Researcher: The target is a coil containing protein from unclassified Caudoviricetes: MKHKHHDKIVAKASNTGLVQFIKMNGEWEDAGLSDKFISFSEEYDYFLCLPQHKEACLHWLGGGEAQGEDPNRPNYFDDYANFVDRKNWSCSSWYMRKDINVRINTKKEKRWIIINTKYEEVDERLFEDEPDMLDRHPDSKAIQIEVEV

The starting minibinder is: SLEFLKNVKKVSDEEVVKQFKDFIIEKRNWAVDVMKDFKPDEKELFKNLLTRNFYEAAKIVAEKKGNSKLYEELAKFAKEQLEIIFAQ

Backbone model:
């Protein structure tokens, strides 16, 4: 009886600035609709978010990690956004709230790279453990760096 | 979807008017159907959005054709279909 996307249609009509995602071939993407148009079909799956959450929401829908700022501790981010249901859209979730800041790609890990100081060249490989320097050019050395994952 | 807007320059004025009217009628029928389950305030918001959708589509077509008289024809048709929607 009700349209499959009834709640999303109402939300979009109530806030035309919402970003609309469509799932195409197993991948979420921006539907590419102007904020002046509304289009929903029962054939497709959709998700909506506030414009401020567009990047984090799309990343999170694709299986990435998102972190929400603790409202009582500025710049302190927590994993609670990750554990929200990705399968069932809700008008009350973090991606629909203006008062929640969310970020992506917040993990930092240490990796090793090999550089050649004579030729100023970088081996593009990232090593999890300190690489073996035997049989390498004598001007080569291992440097530990921080990368975001 | 608004696929016909991408091809406006590629077809005749007569063909684009037909495609616009088909789009508006399709949206009208869809709108009448989905509004059956809306609360009164939800219907009001949705009708206002559809009004903007219809006139914006007419504006885009007229701009791409460079023909302001075309806008008048498309807007008149859109208004007629919106009257049907607002009677719901």

Modeller: Every structure and binding effect here is computed rather than measured.

Researcher: Would you keep or drop a swap of binder leucine 45 to alanine?

Modeller: Keep it; predicted binding improves greatly, and this design becomes the parent. In helix 3, Leu45 rests against target Ser14, whereas Ala45 meets target Ala13. Binder Leu49 and Asn53 also gain contacts with target Lys36. The smaller side chain may let the helix sit closer.

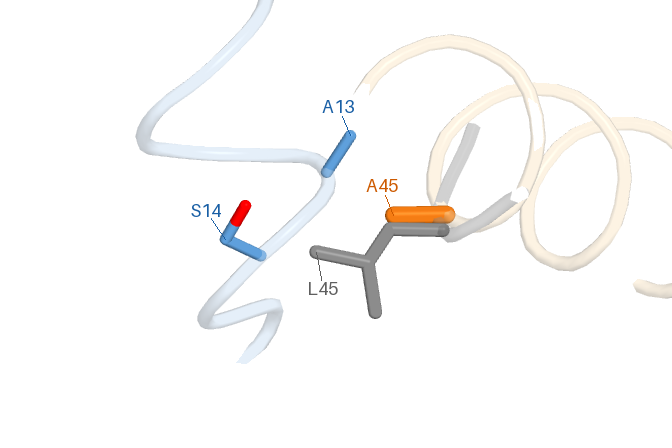
Leucine 45 to alanine beside target Ala13 and Ser14, with the old side chain gray, the new one orange and target residues blue. Each close-up shows one of several predicted models, with close polar atoms joined by dashes; some don't hold up in repeat predictions, and the text doesn't count them.

Researcher: Is leucine 49 to methionine expected to keep, gain or lose binding?

Modeller: Likely to keep it, so the parent stays. Both side chains reach from helix 3 to target Ala13, Thr16 and Ile38, and methionine trades target Lys36 for Lys12. Either hydrophobic residue seems to fit.

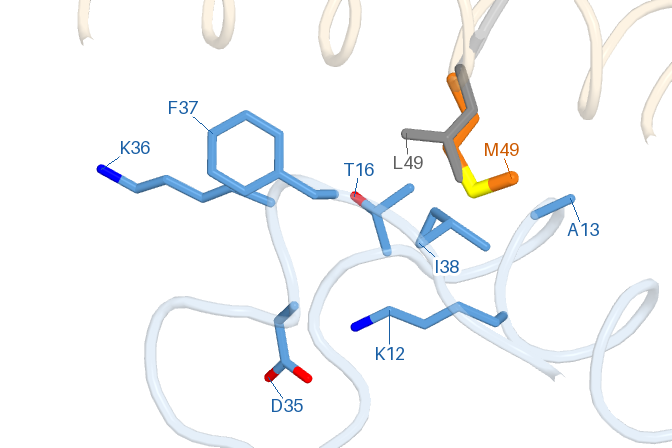
Leucine 49 to methionine among target Lys12, Ala13, Thr16, Lys36 and Ile38.

Researcher: How does alanine 57 to tryptophan alter the interaction?

Modeller: The predicted interaction is diminished. Ala57 in helix 3 only grazes target Phe37. Tryptophan packs against it, but binder Leu49 and Asn53 lose contacts with target Lys36, so the bulk may disturb its neighbours.

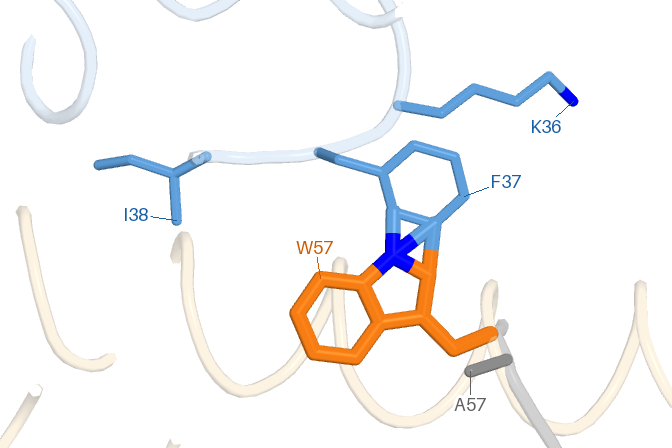
Alanine 57 to tryptophan near target Lys36, Phe37 and Ile38.

Researcher: Would you keep phenylalanine 38 to isoleucine together with asparagine 53 to isoleucine?

Modeller: Drop them; predicted binding suffers badly. The binder's loop residue Phe38 covers target His6, Ile9 and Val10, while Asn53 in helix 3 touches target Phe37 and shares a backbone hydrogen bond with Lys36. The variant cannot be placed reliably, and neither swap can be blamed alone.

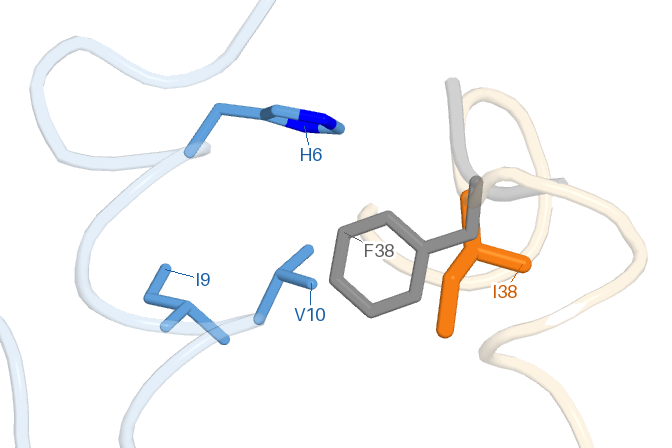
Phenylalanine 38 to isoleucine, laid onto the parent's pose beside target His6, Ile9 and Val10.

Researcher: Should phenylalanine 38 to histidine, on its own, keep, gain or lose binding?

Modeller: Likely to lose a great deal, with no trustworthy bound arrangement. Histidine retains a ring but is more polar, which probably suits the target's hydrophobic Ile9 and Val10 poorly.

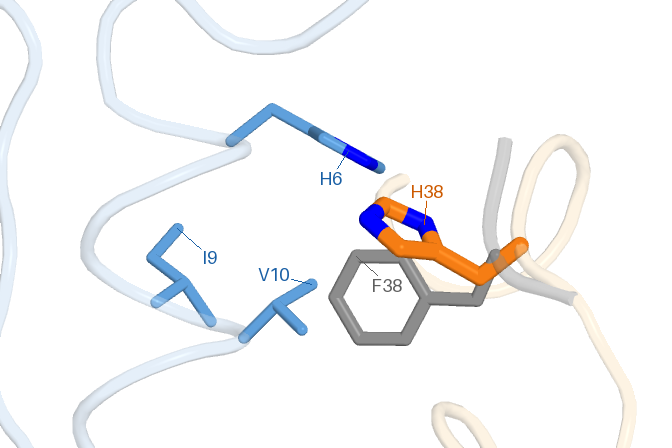
Phenylalanine 38 to histidine, laid onto the parent's pose beside target His6, Ile9 and Val10.

Researcher: State how leucine 5 to phenylalanine alters the interaction.

Modeller: It leaves the modelled interaction about the same, so Leu5 stays. In helix 1, phenylalanine turns a glancing contact with target Phe37 into packing, and binder Leu2 reaches target Leu33. Losing a backbone hydrogen bond between binder Asn53 and target Lys36 may offset that.

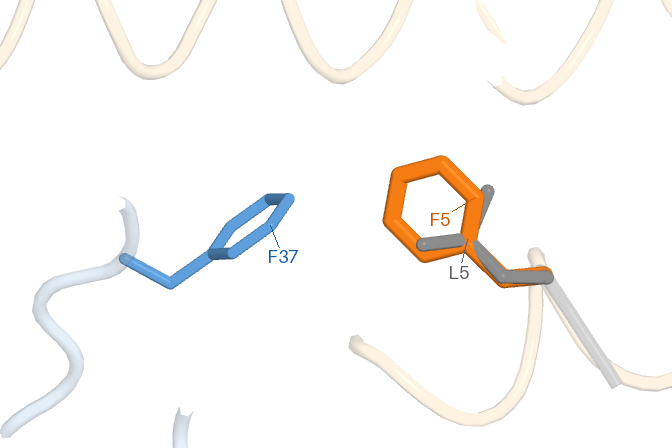
Leucine 5 to phenylalanine beside target Phe37.

Researcher: Keep or drop alanine 45 to valine?

Modeller: Drop it; computed binding falls sharply. Alanine sits against target Ala13, while the valine design finds no dependable placement. Since leucine also does much worse than alanine, space here appears tight.

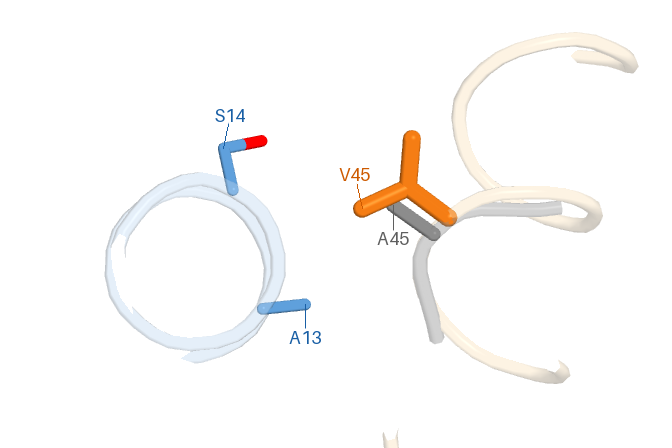
Alanine 45 to valine, laid onto the parent's pose near target Ala13 and Ser14.

Researcher: What is expected of isoleucine 60 to tyrosine?

Modeller: It is likely to gain binding, and joins Ala45 in the parent. Ile60 in helix 3 lies against target Phe37, yet tyrosine has no consistent partner in this design. Binder Leu2 gains target Leu33 and Ser39, and binder Ala57 gains Phe37, while contacts with target Lys36 fall away. The benefit may be indirect; the contacts don't settle it.

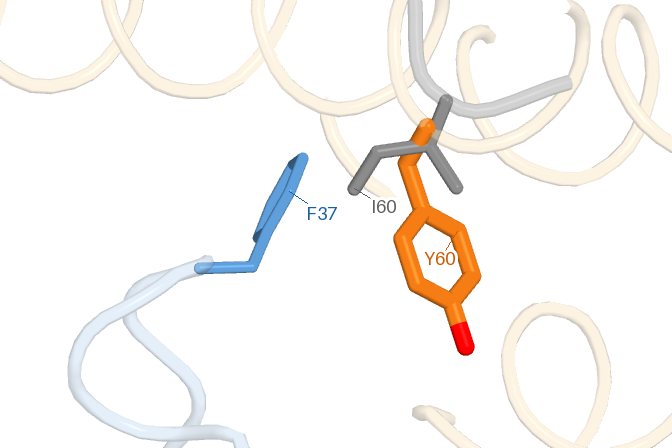
Isoleucine 60 to tyrosine near target Phe37.

Researcher: On this parent, how does leucine 49 to methionine alter the interaction?

Modeller: The predicted interaction is essentially unaltered, and leucine stays. Methionine again adds target Lys12 while retaining Ala13, Thr16 and Ile38. Some packing appears elsewhere, but binder Asn53 loses its hydrogen bond to the target's Ile38 backbone.

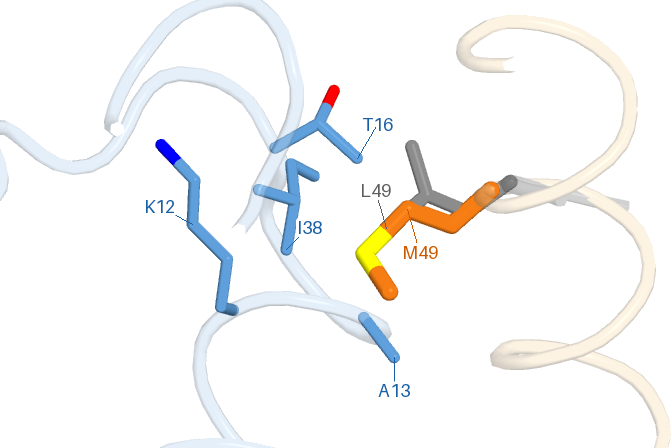
Leucine 49 to methionine among target Lys12, Ala13, Thr16 and Ile38.

Researcher: Would you keep phenylalanine 38 to methionine together with asparagine 53 to serine?

Modeller: Keep them; predicted binding improves, and both enter the parent. Of phenylalanine's target partners, Met38 retains only Val10. Asn53 hydrogen-bonds to the target backbone at Lys36 and Ile38; the shorter Ser53 bonds at Phe37 and nestles against Phe37 and Ile38. Binder Lys27 gains a bond to that backbone too, and binder Val34 reaches target Ile9. Serine may fit this target loop better while methionine preserves hydrophobic contact, but neither swap is tested alone.

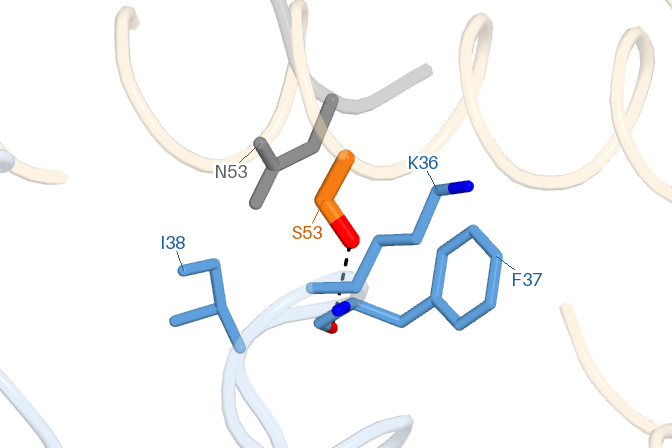
Asparagine 53 to serine beside target Lys36, Phe37 and Ile38.

Researcher: Does tryptophan 30 to glutamine keep, gain or lose binding?

Modeller: Likely to lose it. From helix 2, Trp30 hydrogen-bonds to target His3 and leans on Ile9. Glutamine holds neither steadily, suggesting that the large ring supplies both reach and hydrophobic surface.

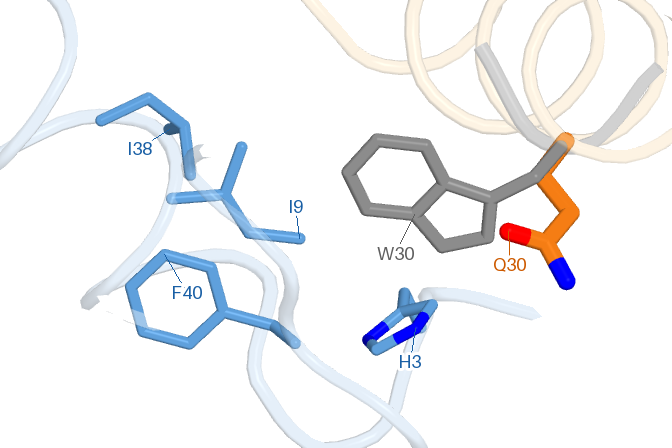
Tryptophan 30 to glutamine among target His3, Ile9, Ile38 and Phe40.

Researcher: State the effect of glutamate 42 to phenylalanine.

Modeller: The computed interaction is greatly diminished. Glu42 in helix 3 touches target Val10, and the variant has no reliable bound structure. A rigid ring may fit poorly where glutamate can pack its stem and leave its charge in water.

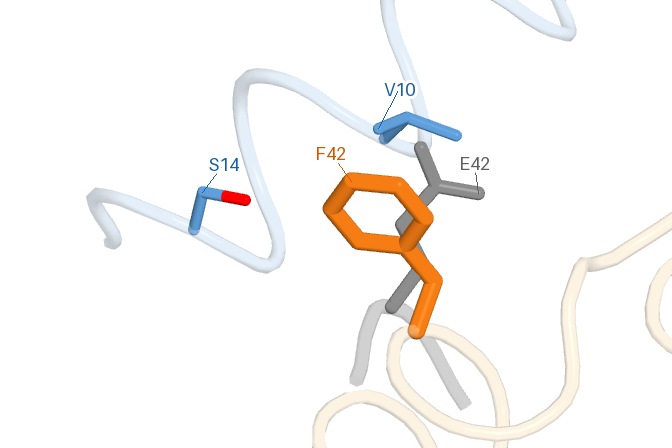
Glutamate 42 to phenylalanine, laid onto the parent's pose near target Val10 and Ser14.

Researcher: Keep or drop leucine 49 to arginine with serine 53 to aspartate?

Modeller: Drop them; predicted binding suffers severely, and the binder shifts. Arg49 gains backbone hydrogen bonds to target Lys12 and Lys36, but loses Thr16 and brings its positive charge near that of Lys12. Asp53 bonds to the target backbone at Ile38 instead of Phe37. Repulsion or the cost of burying charge could be responsible, though the swaps' effects cannot be separated.

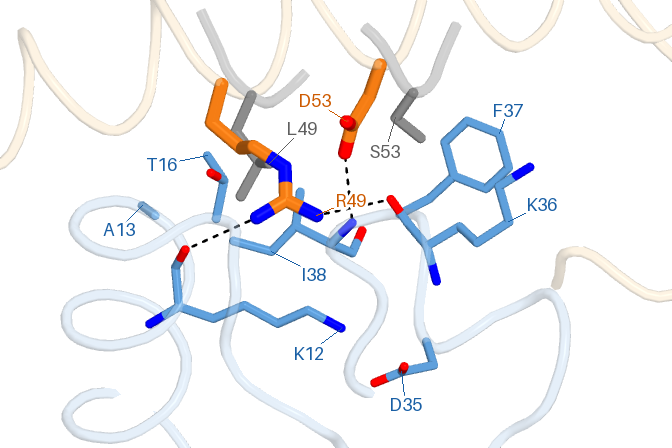
Leucine 49 to arginine and serine 53 to aspartate near target Lys12, Thr16, Lys36, Phe37 and Ile38.

Researcher: What is expected of alanine 45 to glutamate with serine 53 to methionine?

Modeller: A large loss of binding is likely. Glu45 retains target Ala13 and adds a hydrogen bond to Ser14. Met53 still touches target Phe37 and Ile38, but serine's backbone bond disappears, as do those from binder Lys27. Either larger side chain could be crowding the interface.

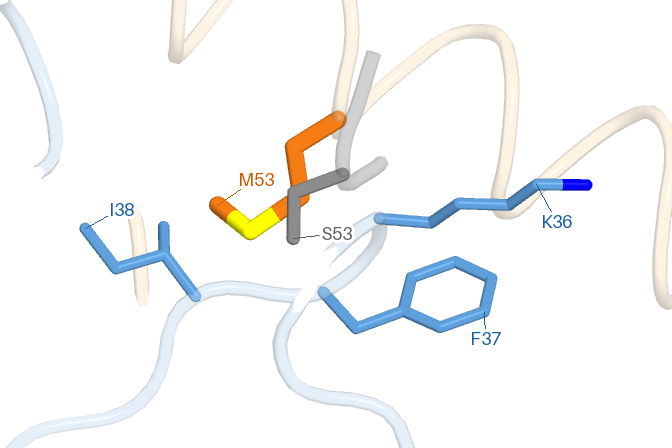
Serine 53 to methionine beside target Lys36, Phe37 and Ile38.

Researcher: How does glutamate 42 to tryptophan alter the interaction?

Modeller: The modelled interaction is much weaker. Tryptophan preserves the contact with target Val10, but binder Lys27 exchanges its bonds to the target's Phe37 and Ile38 backbone for one to Ser39. As with phenylalanine, aromatic bulk here may unseat the binder.

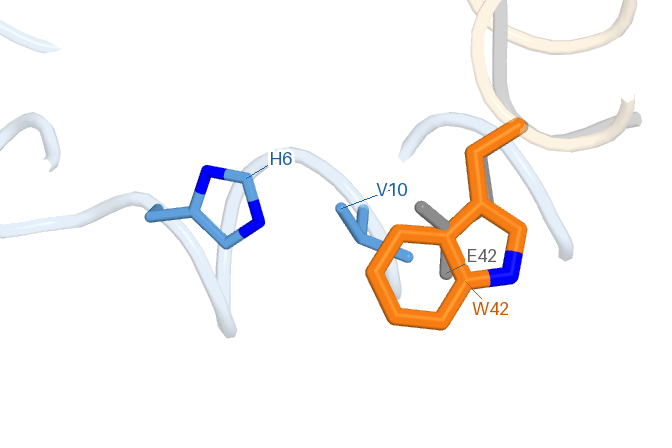
Glutamate 42 to tryptophan near target His6 and Val10.

Researcher: Would you keep arginine 52 to serine?

Modeller: Either way; predicted binding hardly shifts, so the parent stands. Arg52 in helix 3 only brushes target Thr16 and Ile38, and serine makes no lasting contact, so there seems little to lose.

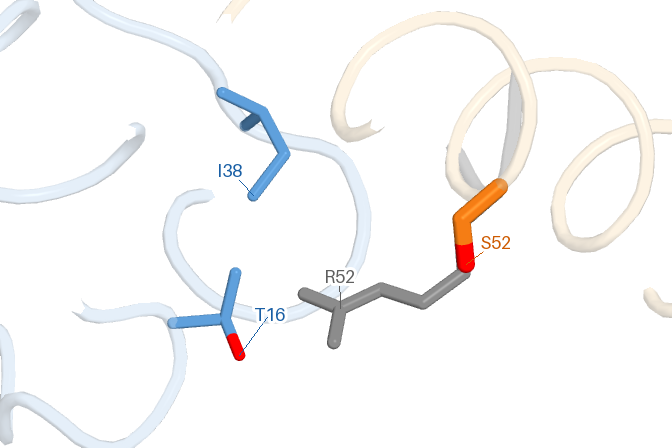
Arginine 52 to serine near target Thr16 and Ile38.

Researcher: Should alanine 57 to proline keep, gain or lose binding?

Modeller: Likely to lose it. Both residues meet target Phe37, but binder Leu2 leaves target Leu33, Ser34 and Ser39 for Phe37. Proline may distort helix 3, outweighing new contacts made by binder Trp30.

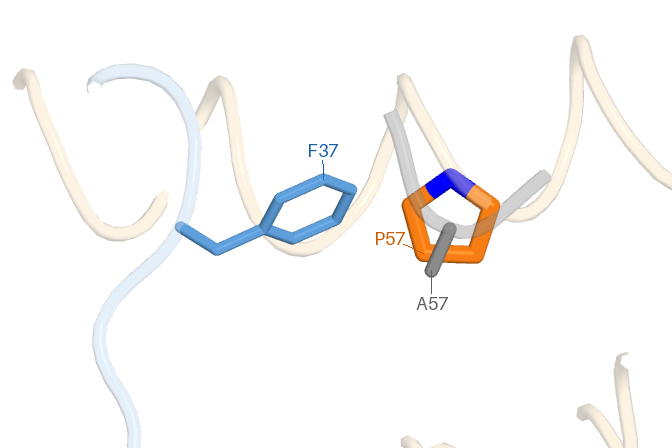
Alanine 57 to proline beside target Phe37.

Researcher: Which design ranks best overall?

Modeller: The one combining phenylalanine 38 to methionine, leucine 45 to alanine, asparagine 53 to serine and isoleucine 60 to tyrosine. It is predicted to bind far better than the start, with a confidently modelled interface: SLEFLKNVKKVSDEEVVKQFKDFIIEKRNWAVDVMKDMKPDEKEAFKNLLTRSFYEAAKYVAEKKGNSKLYEELAKFAKEQLEIIFAQ

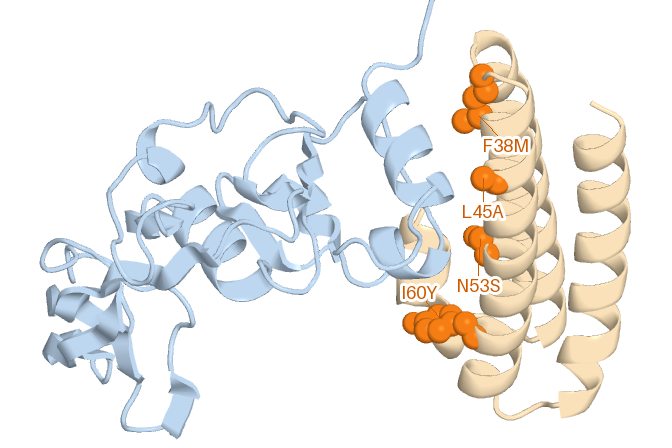
The whole final complex, with the target pale blue, the binder pale orange and side chains that differ from the start as orange spheres.

Researcher: What does this target want from a binder?

Modeller: Along the target helix bearing Ile9, Val10 and Ala13, the predictions favor a binder with tiny alanine at 45, tryptophan at 30, glutamate at 42 and leucine or methionine at 49. Position 38 suits phenylalanine or, paired with Ser53, methionine.

Around target Phe37 and Ile38, they favor hydrogen bonds to the backbone from binder Lys27 and Ser53, alanine at 57, and tyrosine at 60, which lies against target Leu33 and Phe37 in the final design. Binder positions 5 and 52 tolerate the swaps tried.

They disfavor larger residues at 45, aromatics at 42, histidine at 38, glutamine at 30, and tryptophan or proline at 57. Charge at 49 and 53, or bulk at 53, also looks unfavorable, though that evidence comes only from paired swaps.